Chemistry of an antibody interface with a Shewanella PTS subunit IIA

A surface that mixes exposed hydrophobic side chains with charges of both signs poses an awkward problem: a binder must cover the former without leaving the latter short of water or polar partners. The Shewanella PTS sugar transporter subunit IIA presented such a site to an antibody Fv, across several strands and their adjoining loops. Every binding effect described here, like every structure, was predicted by computation rather than measured.

Target sequence: MIIEFSQGKLVVTPFEIQCRLNVSKVVLTAMVDDIKCIAERLLIIADAGAVRWSIQLDNNQQFYETIEVLGIAPE

Starting Fv: VH: QVQLVESGAEVKKPGSSVKVSCKASGGSISKYAFSWVRQAPGQGPEWMGGILPARGATKYAPKFQGRVTITADDFAGTVYMELSSLRSEDTAMYYCAKSLYRFGFYGLDVWGKGTTVTVSS VL: QSVLTQPPSVSAAPGQKVTISCSGSSSNIGKNLVSWYQQLPGTAPKLLIYDDDERPSGIPDRFSGSKSGTSATLGITGLQTGDEADYYCGTWDYRKDWYMVFGGGTKLTVL

Modelled complex:
């Protein structure tokens, strides 16, 4: 599922998230098992050990669509 | 460059099972997502399911849920597909394919040559 | 019936241009990345386009992809006799469950 937000787009499957940033053209990736989601901050956190990243989404619709595809409960 | 080779053609009776192997060379299977796709004569491709060998995570198309099992063996460098309760309509060419993205299934960039499974009495 | 609808056939002369359509819905093409495959007679499918409009290494720029709404299009210019093949679109569908779907295919004939 493609979810567009202010900094770029998310490409989300039940297994993986890719965050494709517009300005930097950086692509951040994480497997679902390495992801935590914080509803209060609209925050997706990925920690695979070597690299830890987070991205804040713009609104509840983007956030809940993302976590629904990933199958992750919010914290 | 990853290369994929499926096991040899098989002839099976209705109600039996088939297990097809896909040997990968030129890289570790743990780096990629793999799909199994079949194609009946004169028809388009049909995705059966996929696996992320690094996590052992699988996904199956609804049509095959309960009949298909996809597994991987890192030491053998091999991905497997087992289809049970075979019917004549399961007669097809079976392909394994690797995705472009490590954990995504959006583009199948490397395909095996395919192997035929024929189901007849 | 295929979830993704393609015309059964298209044809054009060598050197001409052709387009192949792929019609879907908001649960597939509308929200997911589209790929295109070429299948020459007696061979496995080959990836032509990924991420809607990107070409893999080795695919000439006369092959192009585009997407608008719930419809995707493969464009082929400078047609060659070696382009006679079946062409398939593919993407995820999430309406019932997440799985990959392909179009029914389009046979391209180069006259």
């Amino acid at each position: 599922m493609i979810i567009e937000f202010s900094q770029g787009k998310l490409v989300v499957t039940p297994f993986e998230i890719q965050c494709r940033l517009n300005v930097s053209k950086v692509v951040l990736t994480a497997m679902v098992d390495d992801i935590k989601c914080i509803a209060e901050r609209l925050l997706i956190i990925a920690d695979a050990g070597a690299v830890r990243w987070s991205i804040q989404l713009d609104n509840n619709q983007q956030f809940y669509e993302t976590i629904e595809v990933l199958g992750i409960a919010p914290e | 460059q990853v290369q994929l080779v499926e096991s040899g053609a098989e002839v099976k009776k209705p109600g039996s099972s088939v297990k097809v192997s896909c040997k990968a060379s030129g890289g570790s299977i743990s780096k990629y997502a793999f799909s199994w796709v079949r194609q009946a004569p004169g028809q388009g491709p049909e995705w059966m399911g996929g696996i992320l060998p690094a996590r052992g995570a699988t996904k199956y198309a609804p049509k095959f849920q309960g009949r298909v099992t996809i597994t991987a063996d890192d030491f053998a460098g091999t991905v497997y597909m087992e289809l049970s309760s075979l019917r004549s309509e399961d007669t097809a060419m079976y392909y394994c394919a690797k995705s472009l993205y490590r954990f995504g299934f959006y583009g199948l960039d490397v395909w095996g040559k395919g192997t035929t499974v024929t189901v007849s009495s | 019936q295929s979830v993704l609808t393609q015309p059964p056939s298209v044809s054009a002369a060598p050197g001409q241009k052709v387009t192949i359509s792929c019609s879907g819905s908001s649960s597939n093409i509308g929200k997911n990345l589209v790929s295109w495959y070429q299948q020459l007679p007696g061979t496995a499918p080959k990836l032509l386009i990924y991420d809607d409009d990107e070409r893999p290494s080795g695919i000439p720029d006369r092959f192009s992809g585009s997407k608008s709404g719930t419809s995707a299009t493969l464009g082929i210019t400078g047609l060659q006799t070696g382009d006679e093949a079946d062409y398939y679109c593919g993407t995820w569908d999430y309406r019932k469950d997440w799985y990959m779907v392909f179009g029914g295919g389009t046979k391209l004939t180069v006259l």

The prefixes H: and L: mark the antibody's heavy and light chains, and unprefixed residues belong to the target. Numbering is sequential along each chain. Each mutant was made from and compared with the reference, the best design up to that point.

In the starting model, H:L52, H:A57 and H:K59 of CDR-H2 gathered with H:F105 of CDR-H3 around the loop residue F15. The CDR-H3 backbone hydrogen-bonded to E16, while the light chain covered M1, I2 and V11 and formed a salt bridge with R20.

The mutant H:G104P/H:Y106R/L:Y94F was predicted to impair binding. H:G104 had made a backbone hydrogen bond to E16, H:Y106 had rested on V11 and T13, and L:Y94 of CDR-L3 had touched M1. No reliable pose emerged, and the loss could not be assigned to any one change.

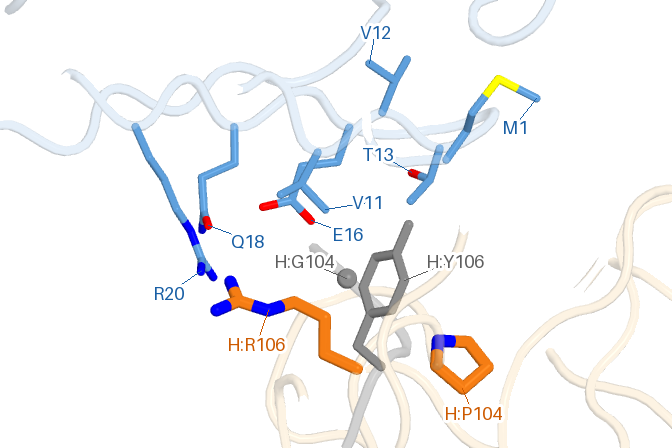
H:Y106R and H:G104P near V11, T13 and E16, with old side chains in gray, new ones in orange and target residues in blue. Dashes in these pictures mark polar contacts in a single prediction; the text goes by what most predictions agree on, which may be fewer bonds.

With L:N32F/L:Y94Q, predicted affinity decreased sharply. Both original residues had engaged M1, L:N32 of CDR-L1 through a hydrogen bond to its backbone. A phenyl ring may have been too bulky there, or glutamine a poor partner for methionine, but the complex was too uncertain to tell.

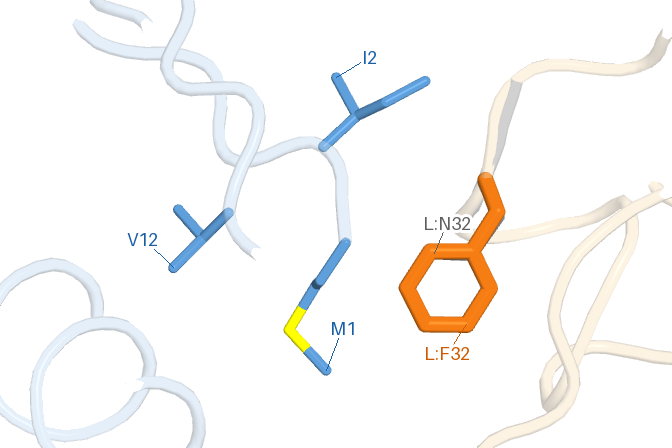
L:N32F near M1, I2 and V12, with the mutant superimposed on the earlier design's pose.

H:F105Y/H:Y106W was expected to hurt. It enlarged two CDR-H3 aromatics, the first of which had lain against F15 and the second against V11 and T13. Crowding was a possible cause, although the new side chains could not be placed with confidence.

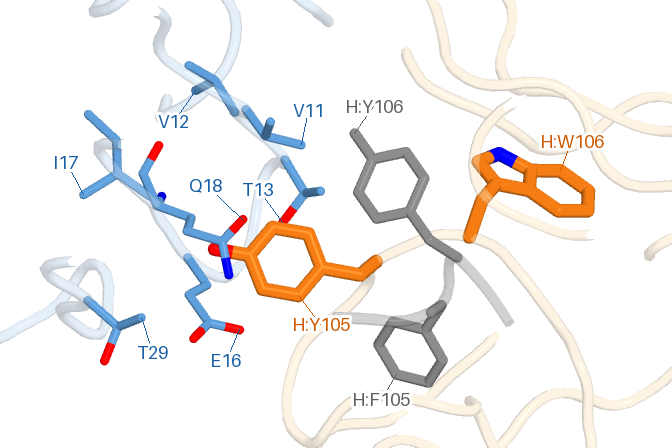
H:F105Y and H:Y106W beside V11, T13, E16 and Q18.

For H:Y106R alone, the predicted effect was positive, and this mutant became the reference. Arginine exchanged the tyrosine's packing on V11 and T13 for a salt bridge with E16 and a hydrogen bond to Q18, which apparently outweighed its closeness to the positive R20. Elsewhere, L:W92 gained contact with T13 and F15, while H:A57 left F15 and H:Y101 lost its hydrogen bond to R20. The earlier triple mutant had thus probably suffered from its other changes or their combination.

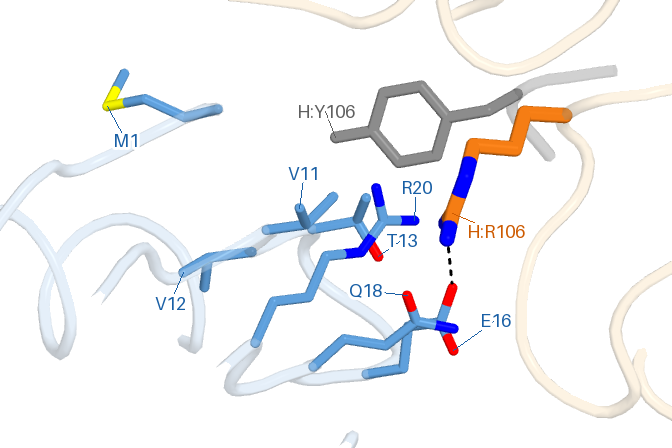
H:Y106R among V11, T13, E16, Q18 and R20.

Predicted affinity decreased with H:L52S. Leucine had packed against F15, whereas the short, polar serine scarcely reached it, suggesting that the ring had lost useful hydrophobic cover in this setting.

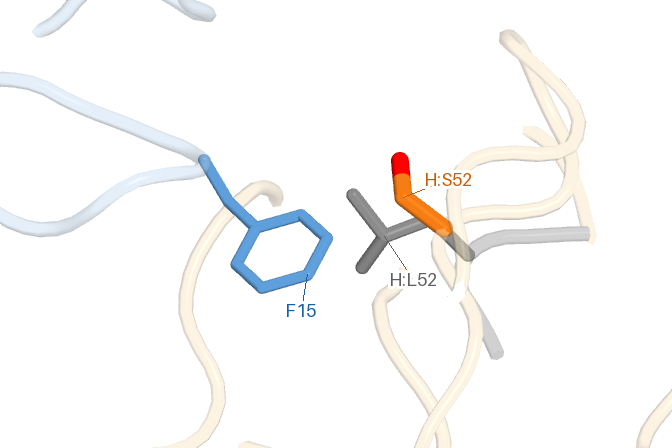
H:L52S next to F15.

H:F103D/H:G104P/L:D97T was predicted to improve binding and was carried forward. H:F103 had lain on E16 and M31; the aspartate instead met T13 and F15, though close to the like charge of E16. H:G104 had by now only grazed E16, and the proline settled against F15, perhaps also stiffening the loop. Neither L:D97 nor its replacement made steady contact. H:A57 regained F15, H:K59 reached P14 and H:R102 made a backbone hydrogen bond to E16, while the salt bridges from H:R55 to D34 and H:R106 to E16 disappeared. No single change could be credited.

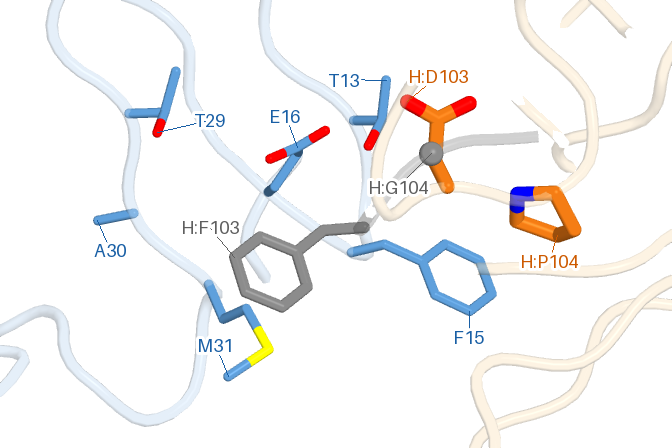
H:F103D and H:G104P with T13, F15, E16 and M31.

The predicted effect of H:R55G/H:R106Q was negative. Glycine gave up the packing of H:R55 on M31 and D33, along with its salt bridge to D33. Glutamine only brushed the strands where H:R106 had touched V11 and hydrogen-bonded to Q18. Relief of the repulsion from R20 seemingly did not repay these losses.

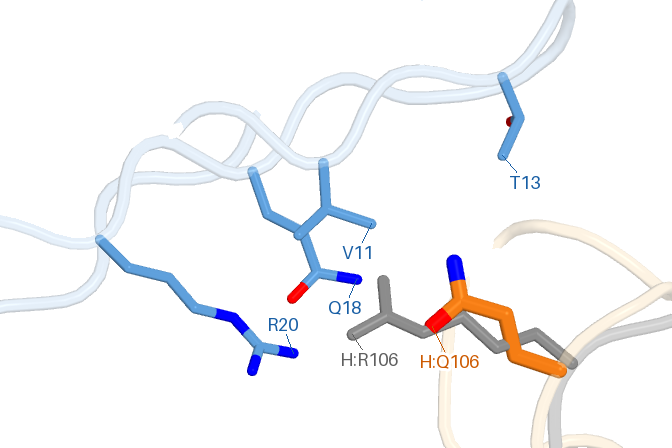
H:R106Q facing V11, T13, Q18 and R20.

H:Y101T was expected to hurt considerably. The direct contacts explained little, since tyrosine had only skimmed E16, Q18 and R20, and threonine skimmed E16. The cost may have been indirect: H:D103 gained a hydrogen bond to T13, but H:F105 and L:W98 lost their packing there, and H:R102 lost its backbone bond to E16.

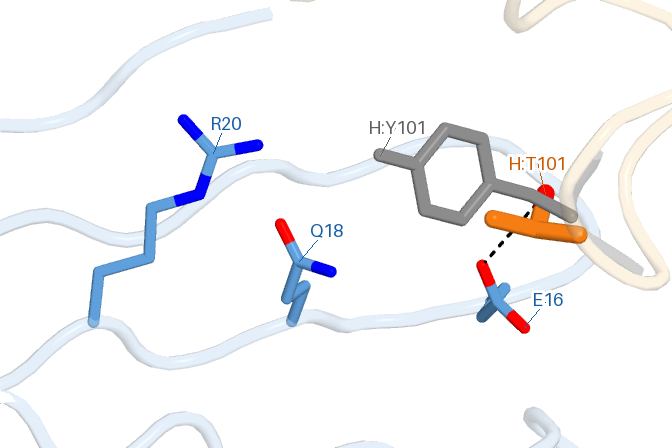
H:Y101T near E16, Q18 and R20.

L:L33F/L:Y94M left predicted affinity essentially unchanged and was not retained. Phenylalanine kept the leucine's contacts with I2 and V11 and also reached R20, while methionine replaced tyrosine against M1. These hydrophobic patches appeared to tolerate other nonpolar partners, unless opposing effects had cancelled.

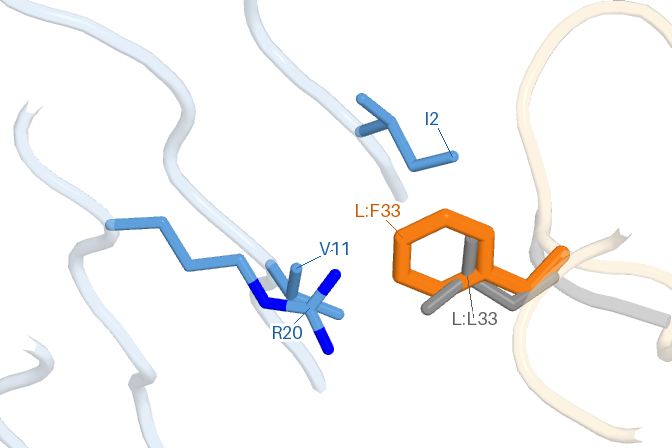
L:L33F beside I2, V11 and R20.

With H:L52S/H:Y101T, predicted affinity increased, giving a new reference even though each change had been unfavorable alone. Serine now packed against F15 as leucine had, and threonine, like tyrosine, remained at the margin of E16. H:D103 hydrogen-bonded to T13 and packed on E16, and H:R106 recovered its salt bridge with E16 as H:R102 lost its bonds there. Since H:Y101T had been tried on this same reference, the serine accounted for the reversal, possibly by giving CDR-H3 room to settle differently.

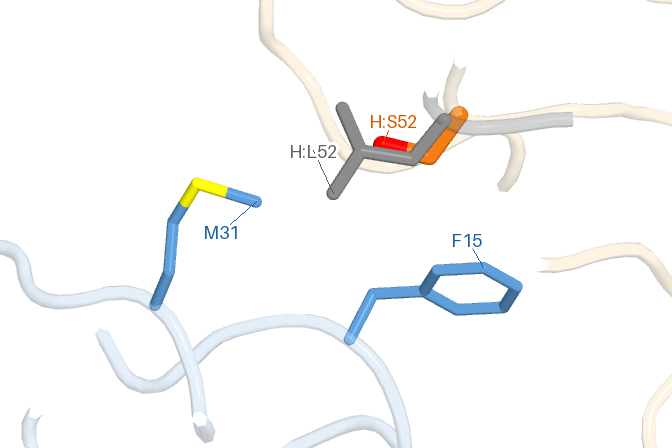
H:L52S with F15 and M31.

H:S52R/H:D103H/H:P104T was predicted to impair binding severely, and the pose shifted. Arginine reached M31 as well as F15, but histidine lost the aspartate's hold on T13 and F15, and threonine traded the proline's contact with F15 for packing and a backbone hydrogen bond at E16. Withdrawal of these CDR-H3 residues from T13 and F15 was a plausible cause.

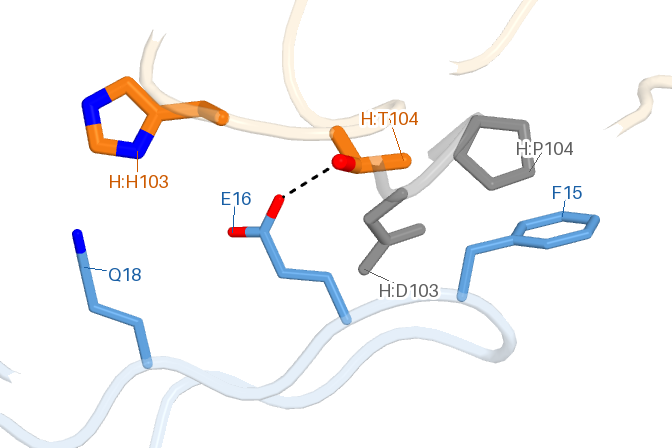
H:D103H and H:P104T near F15, E16 and Q18, with the old binder superimposed on the new pose.

A large decrease in predicted affinity followed H:S52L/H:R106E/L:Y94F. Glutamate could not replace the arginine's salt bridge with E16, which may have repelled it, and found no steady partner despite the nearby R20. In a displaced pose, leucine touched E16 as well as F15, and L:F94 lay on G71 instead of M1. The bonds from H:R55 to D33 and H:D103 to T13 were lost. The mutant also recreated the unfavorable pairing of H:L52 with H:T101, so charge reversal was not the only suspect.

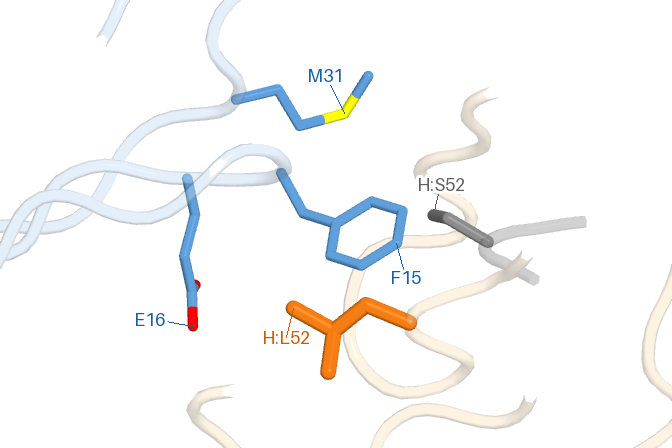
H:S52L beside F15, E16 and M31.

For H:P104L/H:F105L, the predicted effect was strongly negative. Both original rings had packed against F15, and H:F105 also against T13. No dependable pose was obtained, but the result suggested that hydrophobicity alone could not substitute for ring shape or backbone restraint.

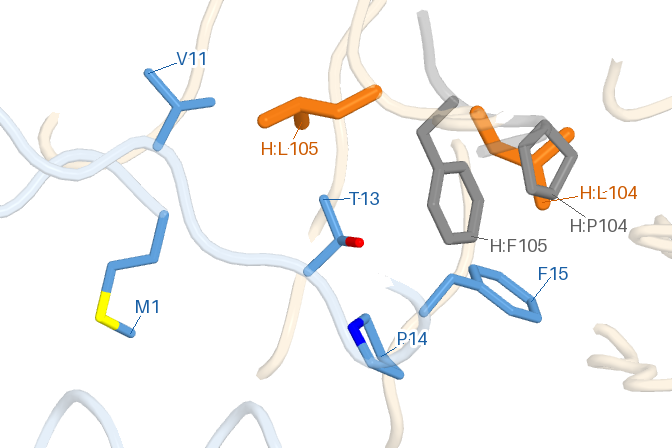
H:P104L and H:F105L near T13, P14 and F15.

H:T101M/L:N32I was expected to hurt badly. Methionine lengthened a side chain at the edge of E16, and the branched, nonpolar isoleucine could not reproduce the asparagine's hydrogen bond to the M1 backbone. Without a trustworthy model of the complex, the cause remained unresolved.

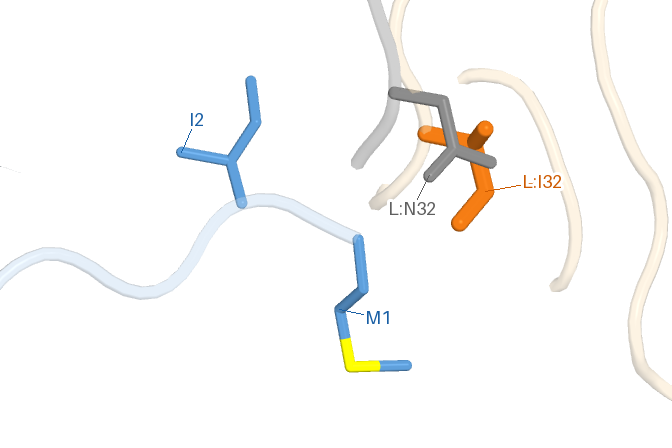
L:N32I alongside M1 and I2.

H:G107P/L:N32S was predicted to improve binding and became the reference. Serine gave up the hydrogen bond to M1 and only grazed I2, so that bond was evidently dispensable here. Neither H:G107 nor the proline made steady contact, and any contribution from that change presumably came through loop shape. Packing spread elsewhere: H:R55 reached V32, H:F105 reached P14, and L:W92 moved from T13 to V11.

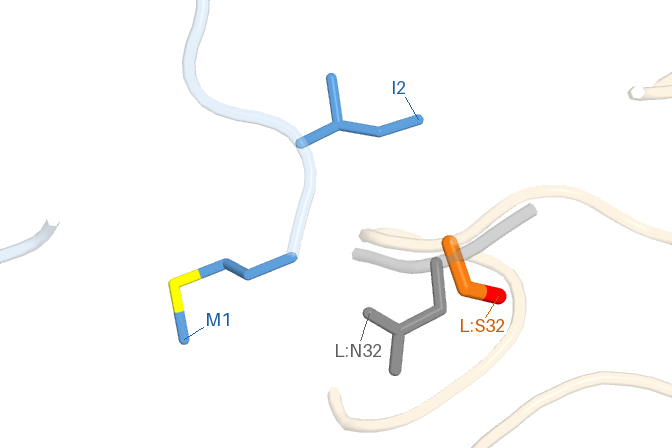
L:N32S alongside M1 and I2.

L:D51H, in CDR-L2, decreased predicted affinity. The aspartate's salt bridge with R20 became a hydrogen bond from a largely neutral histidine. Although L:E54 formed its own bridge to R20 and H:R106 no longer sat near that charge, the original ion pair seemed the better arrangement.

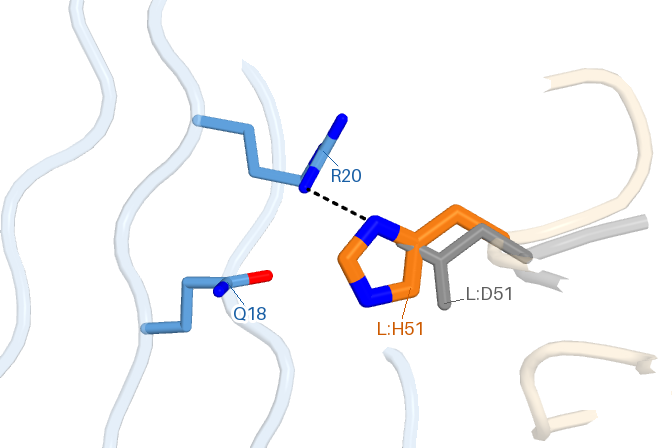
L:D51H near Q18 and R20.

The best design overall carried H:L52S/H:Y101T/H:F103D/H:G104P/H:Y106R/H:G107P/L:N32S/L:D97T. Its predicted affinity was far higher than that of the starting Fv, and its interface was modelled with moderate confidence.

Final Fv: VH: QVQLVESGAEVKKPGSSVKVSCKASGGSISKYAFSWVRQAPGQGPEWMGGISPARGATKYAPKFQGRVTITADDFAGTVYMELSSLRSEDTAMYYCAKSLTRDPFRPLDVWGKGTTVTVSS VL: QSVLTQPPSVSAAPGQKVTISCSGSSSNIGKSLVSWYQQLPGTAPKLLIYDDDERPSGIPDRFSGSKSGTSATLGITGLQTGDEADYYCGTWDYRKTWYMVFGGGTKLTVL

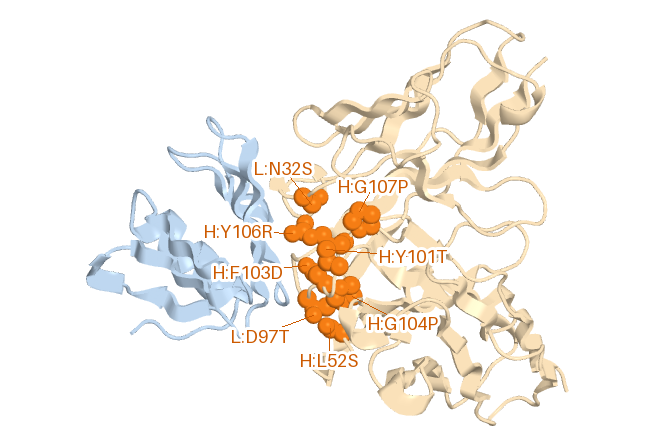
The whole final complex, with the target in pale blue, the binder in pale orange and side chains that differ from the start as orange spheres.

Taken together, the predictions favored close enclosure of T13, P14 and F15, using the rings of H:P104 and H:F105, a hydrogen-bonding H:D103, and support from H:A57, H:K59 and L:W98. Small hydroxyl side chains at H:52 and H:101 were favored only as a pair. Around M1, I2 and V11, the preferred designs kept hydrophobic groups at L:33 and L:94 and a backbone hydrogen bond from L:K31 to I2. A small polar residue at L:32 was favored together with proline at H:107.

At the charged margins, the predictions favored an acid at L:51 for R20 and arginine at H:55 for D33. Arginine was also preferred at H:106, although its bridge to E16 came and went; in the final model, H:T101 hydrogen-bonded to E16 instead. Changes to avoid, judged mostly from combined mutants, were removing or reversing these charges, placing bulky nonpolar groups at L:32, and replacing the CDR-H3 rings that met F15.